Target, a lipocalin-like domain-containing protein from Flavobacteriaceae (possibly a single domain of it): MRKIFIVSLLLALVTSCKPTIDTKSQVGLKGNWKITNVSYPGAEYFKATSFQIADSKCFIGSTWSFVSNNNKGTMALTQCTDFQSDIVWSITPEKEFTLKFIGEDAKARKVTQGYRMRVANQSANSFQLIDKINVGGNTADIVYQFERTN

Starting design, a 73-residue minibinder: QIVALVNLADARFEENADELLELAKEAKKKGKPVTVVIQANAEDDDQRRRYRRIAAELKDLGITVLEEELVNQ

The site centers on the target strand running from Y45 to T49, with target E44, Q52, C80, I133 and V135 nearby. The binder's first strand pairs with it through backbone hydrogen bonds, while the binder's first helix covers target Y45 and K47. All structures and outcomes here are computed, with no affinity measurements behind them. Each round makes replacements in the binder and compares the variant with the working design, the best so far.

## Round 1: L70->T

Binder L70, in the C-terminal loop, rests against target Q52. When L70->T is applied, contact with the target should weaken. The variant cannot be placed reliably, perhaps because the shorter, more polar threonine covers Q52 less well.

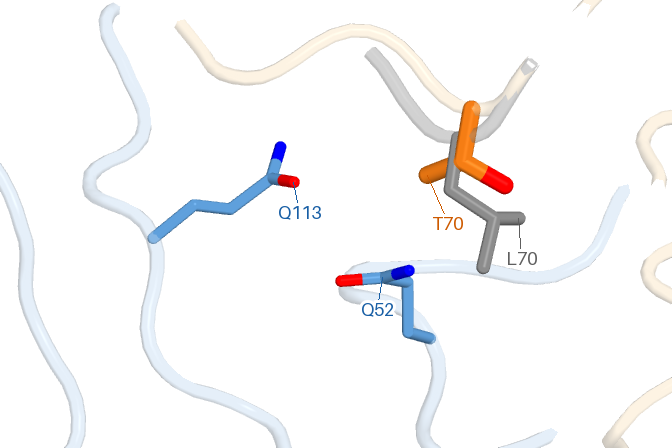
L70->T near target Q52 and Q113, with the old side chain gray, the new one orange and target residues blue. Dashes in these pictures mark polar contacts in a single prediction; only those that persist from model to model count as bonds in the text.

## Round 2: N72->I

N72, in the same binder loop, lies against target Y115. Following N72->I, the complex shows impaired predicted binding. No dependable pose emerges. Isoleucine might seem suited to an aromatic neighbor, but this position may prefer a polar amide.

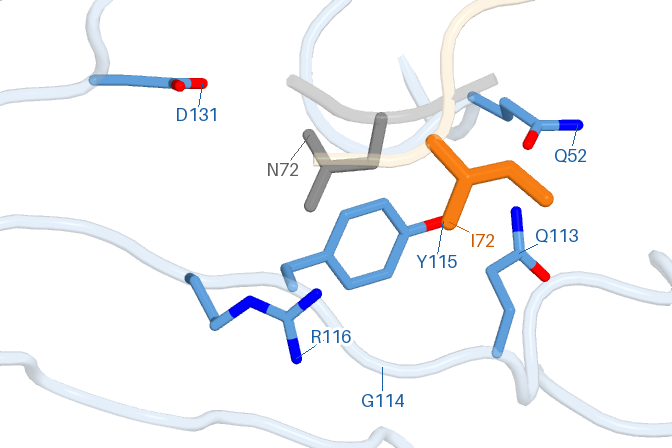
N72->I near target Q52, Y115 and R116.

## Round 3: E19->D/E26->M/V37->G

In the binder helix, E19 forms a salt bridge with target K47 and E26 touches target Y45; V37, on the second strand, meets target V135. It seems from the prediction that this variant binds less strongly than the working design. Its placement is uncertain. Aspartate shortens the reach toward K47 and glycine removes a hydrophobic contact, but the effects cannot be separated.

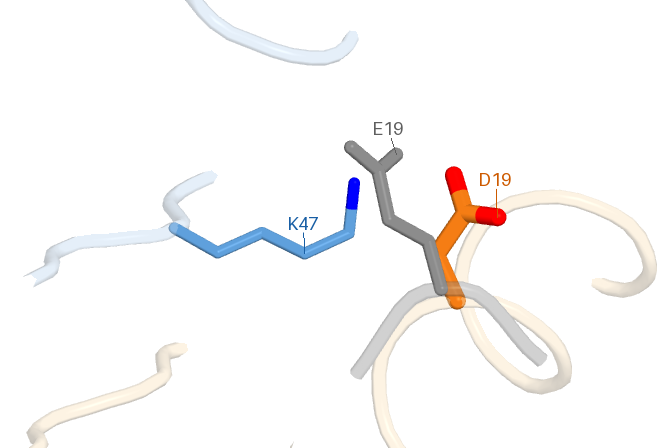
E19->D beside target K47.

## Round 4: N16->H

Binder N16 sits in the helix against target K47. With N16->H applied, the interaction is expected to weaken. The model finds no trustworthy pose; a rigid ring may fit poorly beside the lysine.

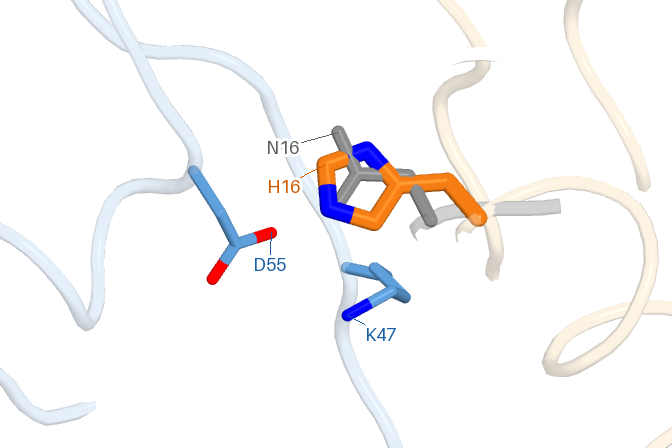
N16->H near target K47 and D55.

## Round 5: N16->Q

This replacement keeps the amide of binder N16, next to target K47, and lengthens the side chain by one carbon. Following N16->Q, modelled binding is impaired. The pose is again unresolved. Together with histidine, this suggests that size and geometry matter here beyond polarity.

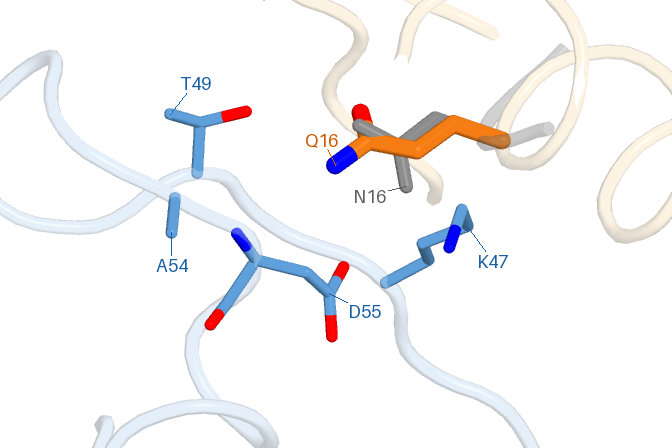
N16->Q near target K47, T49 and D55.

## Round 6: E19->Y/A27->S/Q73->N

Binder E19 pairs with target K47, A27 touches target Y45, and terminal Q73 grazes target R116 and D131 to I133. The variant appears, by computation, to bind less strongly than the working design. It has no reliable placement. Losing the charge opposite K47 is one plausible cause among the three changes.

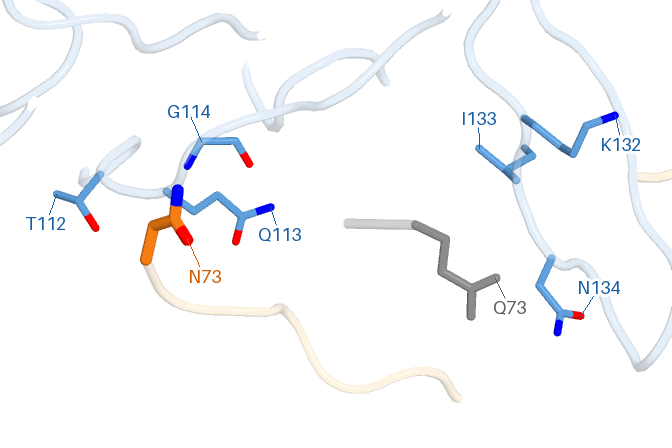
Q73->N, overlaid on the working design's pose, near target Q113, K132 and I133.

## Round 7: L5->S/E26->W/L70->N

Binder L5 pairs its backbone with target K47 and T49 and sets its side chain against target A48 and I133. Binder E26 and L70 touch target Y45 and Q52, respectively. With these replacements, contact should weaken. No pose is well supported. Serine probably leaves the hydrophobic patch uncovered, although the other changes may contribute.

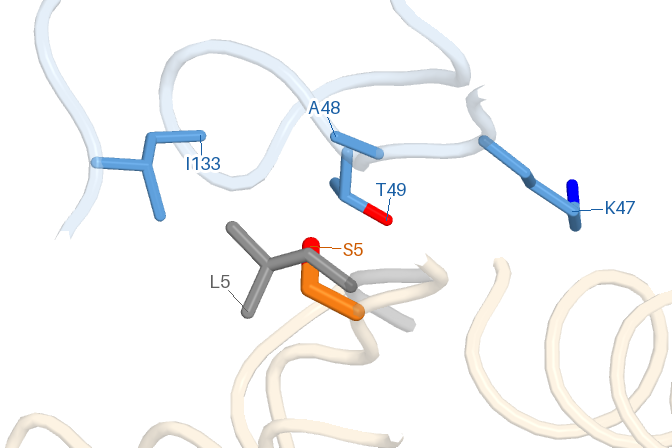
L5->S among target K47, A48, T49 and I133.

## Round 8: V6->L

V6, in the binder's first strand, only brushes target T49. Following V6->L, the complex shows poorer predicted binding. Its arrangement becomes uncertain, which so marginal a contact does not explain. The starting sequence remains the working design.

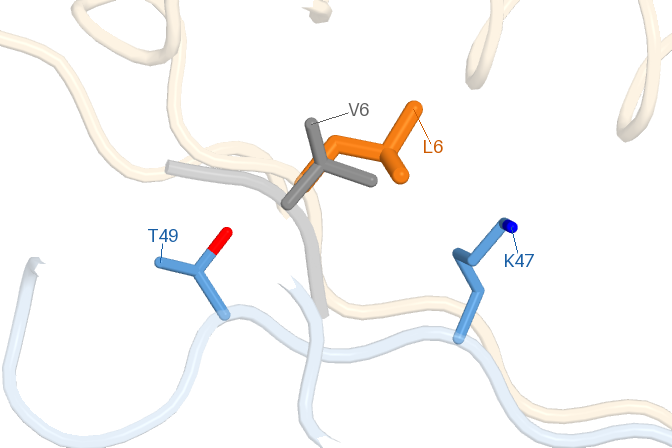
V6->L near target K47 and T49.

## Round 9: D10->Q/A11->L/L23->M

In the loop after the binder's first strand, D10 skims target T49 and I53 to D55, while A11 has no consistent partner. L23, in the helix, touches target Y45. This variant is predicted to bind far more strongly and becomes the working design.

Binder L11 now reaches target T81, M23 spreads across target Y45, F46 and K47, and Q10 makes no lasting contact. Binder V3 meets target Y45 in place of I2, V37 gains target G136, Q39 hydrogen-bonds to the target N134 backbone, and L5 loses its backbone bond to target T49. Added hydrophobic coverage and removal of an acid near target D55 could both help, but neither is isolated.

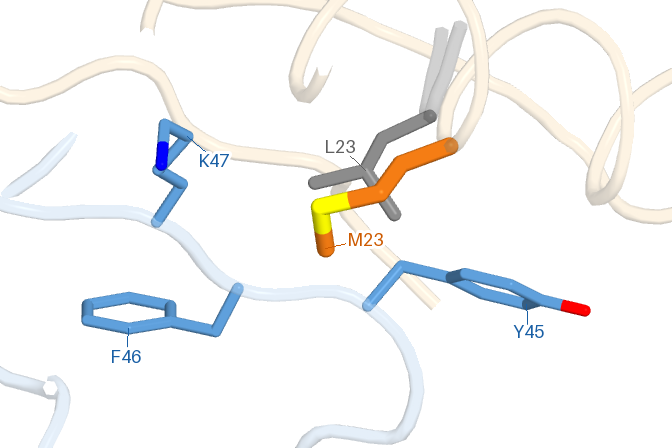
L23->M against target Y45, F46 and K47.

## Round 10: E26->Y

Binder E26 lies in the helix against target Y45. When E26->Y is applied, contact should weaken sharply. The variant has no dependable pose. Methionine and tryptophan also appeared here in lower-ranked combinations, so a bulkier, less polar residue may be unwelcome.

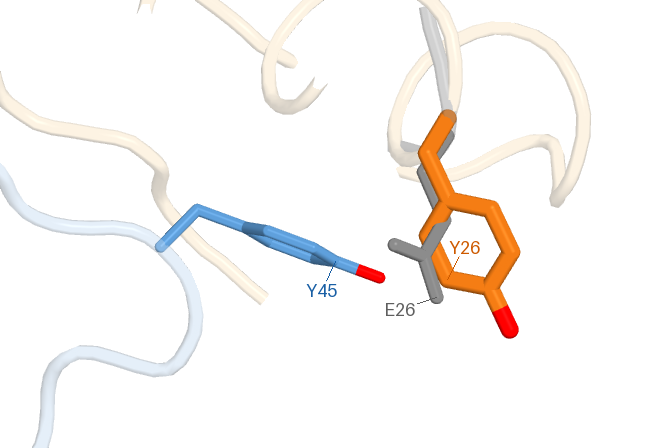
E26->Y, overlaid on the working design's pose, beside target Y45.

## Round 11: N7->D

Binder N7, in the first strand, makes a hydrogen bond to target T49 through its backbone. Following N7->D, computed binding is severely impaired. The binder cannot be positioned with confidence. Since the side chains are nearly identical in shape, the added negative charge or lost amide donor is the likely cause.

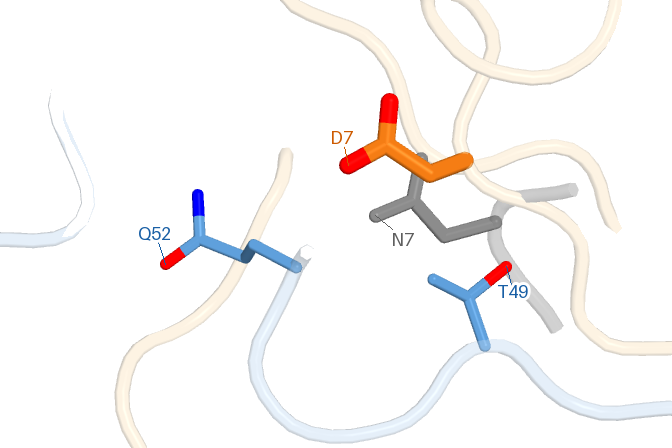
N7->D near target T49 and Q52.

## Round 12: V3->L/L8->V/N16->S

Binder V3 touches target Y45, while L8 and N16 both contact target K47, the latter with a hydrogen bond. The model suggests that this variant binds much less strongly than the working design. Its pose is unresolved. Shortening both neighbors of K47 may loosen the fit around it, though V3->L could also matter.

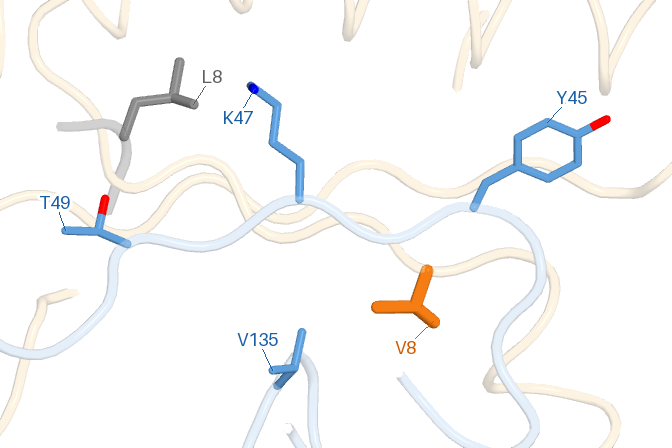
L8->V, overlaid on the working design's pose, near target Y45, K47 and T49.

## Round 13: V6->F

Binder V6 now pairs its backbone with target K47 and lies against target A48 and I133, much as L5 did initially. When V6->F is applied, contact should strengthen, and the variant becomes the working design.

The pose shifts, leaving F6 only lightly touching target K47 and T49. Binder L5 regains its backbone bond to target T49, I2 returns to target Y45, and V3 moves from Y45 to target V135. The contacts of binder E19 with target K47 and E26 with target Y45 loosen. The ring may fit poorly in valine's place and so favor the original strand alignment. Leucine was tried on a different background, which limits comparison.

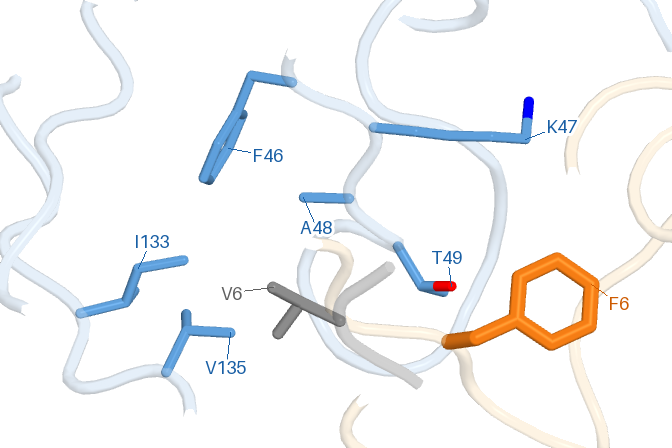
V6->F near target K47, A48, T49 and I133.

## Round 14: Q1->G/K30->R/K32->R

Binder Q1 grazes target N138, K30 at the helix end hydrogen-bonds to target Y45, and loop residue K32 forms a salt bridge with target E44. Following these replacements, predicted binding is greatly impaired. No reliable pose remains. Arginine preserves charge but changes geometry, and glycine may loosen the terminus; any of the changes could be responsible.

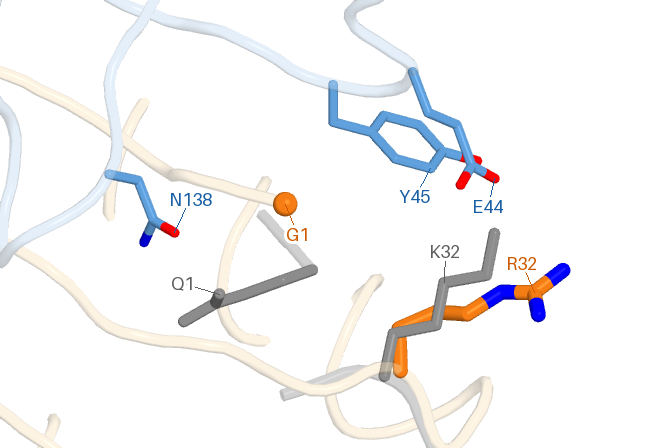
K32->R and Q1->G, overlaid on the working design's pose, near target E44, Y45 and N138.

## Round 15: L20->V/K32->R/V71->L

Binder L20 lies against target K47, K32 pairs with target E44, and V71 brushes target Q113. It seems that this variant binds far less strongly in the model than the working design. Its placement is uncertain. K32->R recurs but is never tested alone, and valine at position 20 offers both less reach and less helix stability.

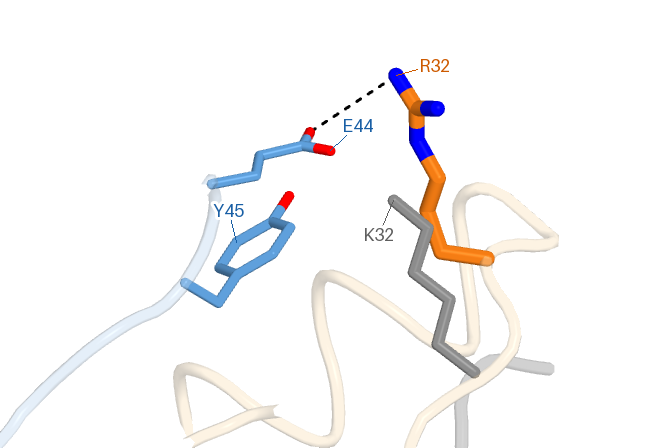
K32->R beside target E44 and Y45.

## Round 16: R12->A/A42->Y/Q73->E

Binder R12 rests on target C80 and hydrogen-bonds to its backbone, A42 touches target K110, and Q73 skims target G114. With these loop replacements, the interaction is expected to weaken greatly. The model settles on no pose. Alanine cannot supply arginine's side-chain bond and tyrosine may crowd K110, but their shares are unknown.

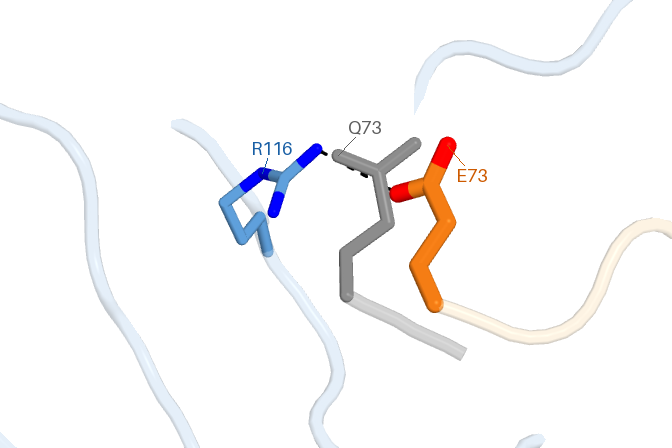
Q73->E near target R116.

## Round 17: I2->L/A9->G/V71->D

Binder I2, in the first strand, touches target Y45. In the loops, A9 makes a backbone hydrogen bond to target R109 and V71 grazes target Q113. Following these replacements, predicted binding improves greatly, and the variant becomes the working design.

Binder L2 and G9 keep the earlier contacts, while D71 has no persistent partner. Binder Q1 and V3 gain backbone pairing with target Y45, and Q1 also bonds to target E44. This longer strand pairing probably underlies the gain, although it cannot be traced to one replacement.

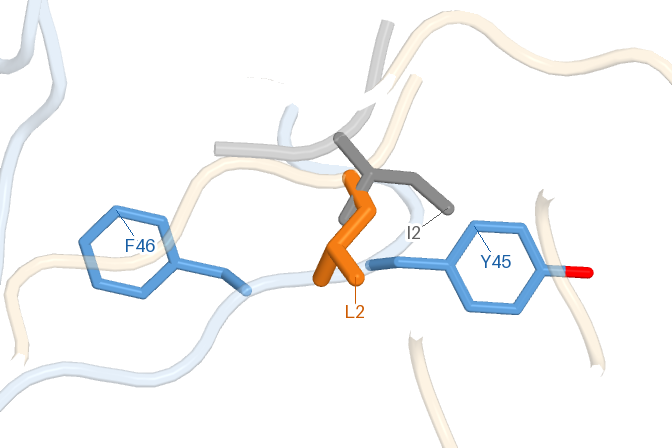
I2->L beside target Y45 and F46.

## Round 18: N7->D/N41->Q/L70->Q

Binder N7 bonds to target T49 and touches both it and target Q52. Binder N41 brushes target K110, and L70 rests against target Q52. The variant appears, by computation, to bind much less strongly than the working design.

Binder D7 keeps T49 but loses Q52, Q70 still touches Q52, and Q41 has no regular contact. Binder F6 leaves target K47 and R12 leaves target T81. Binder E26 regains target Y45 and E19 is no longer close to the like-charged target D55, evidently without compensating. N7->D is a reasonable suspect, given its predicted effect alone in round 11.

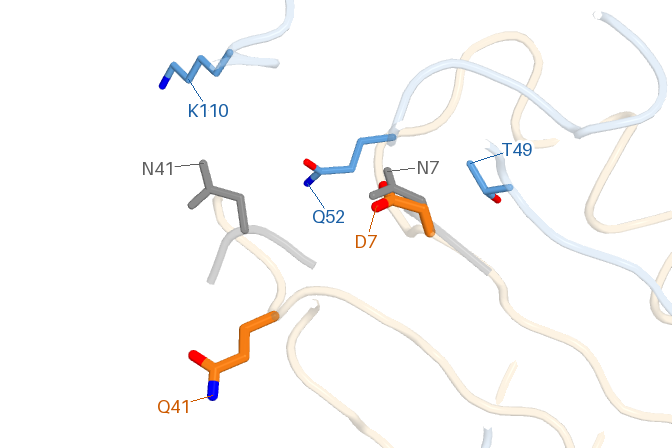
N7->D and N41->Q near target T49, Q52 and K110.

## The final design and the target's preferences

The best design comes from round 17 and is predicted to bind far better than the start, with a confidently modelled interface. It carries I2->L/V6->F/A9->G/D10->Q/A11->L/L23->M/V71->D.

Final sequence: QLVALFNLGQLRFEENADELLEMAKEAKKKGKPVTVVIQANAEDDDQRRRYRRIAAELKDLGITVLEEELDNQ

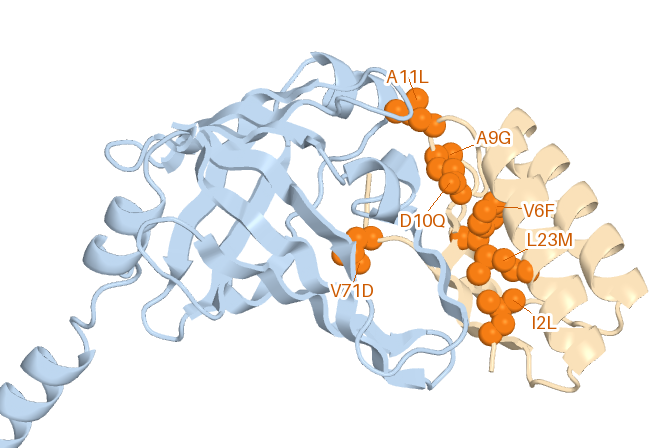
The final complex, with the target pale blue, the binder pale orange and side chains that differ from the start as orange spheres.

The predictions favor a binder strand whose backbone, at positions 1, 3 and 5, pairs with target Y45, K47 and T49. Hydrophobic V3 and L5 cover target F46, A48 and V135, supported by binder V37, and F6 appears to favor this alignment. In the following loop, neutral Q10 bonds to target T49, hydrophobic L11 meets target T81, F83 and R109, and R12 reaches the target C80 backbone.

Around target K47, the favored binder offers a compact amide at 16, an acid at 19 and hydrophobic L20 and M23. Target Y45 is enclosed by binder L2, M23, K30 and K32, the last also pairing with target E44.

Single replacements argue against aspartate at binder position 7, histidine or glutamine at 16, tyrosine at 26 and threonine at 70, and on the starting background against leucine at 6 and isoleucine at 72. The predictions also disfavor shortening binder L5, R12, E19, L20 or V37, or putting arginine at 32, but that evidence comes only from combined replacements.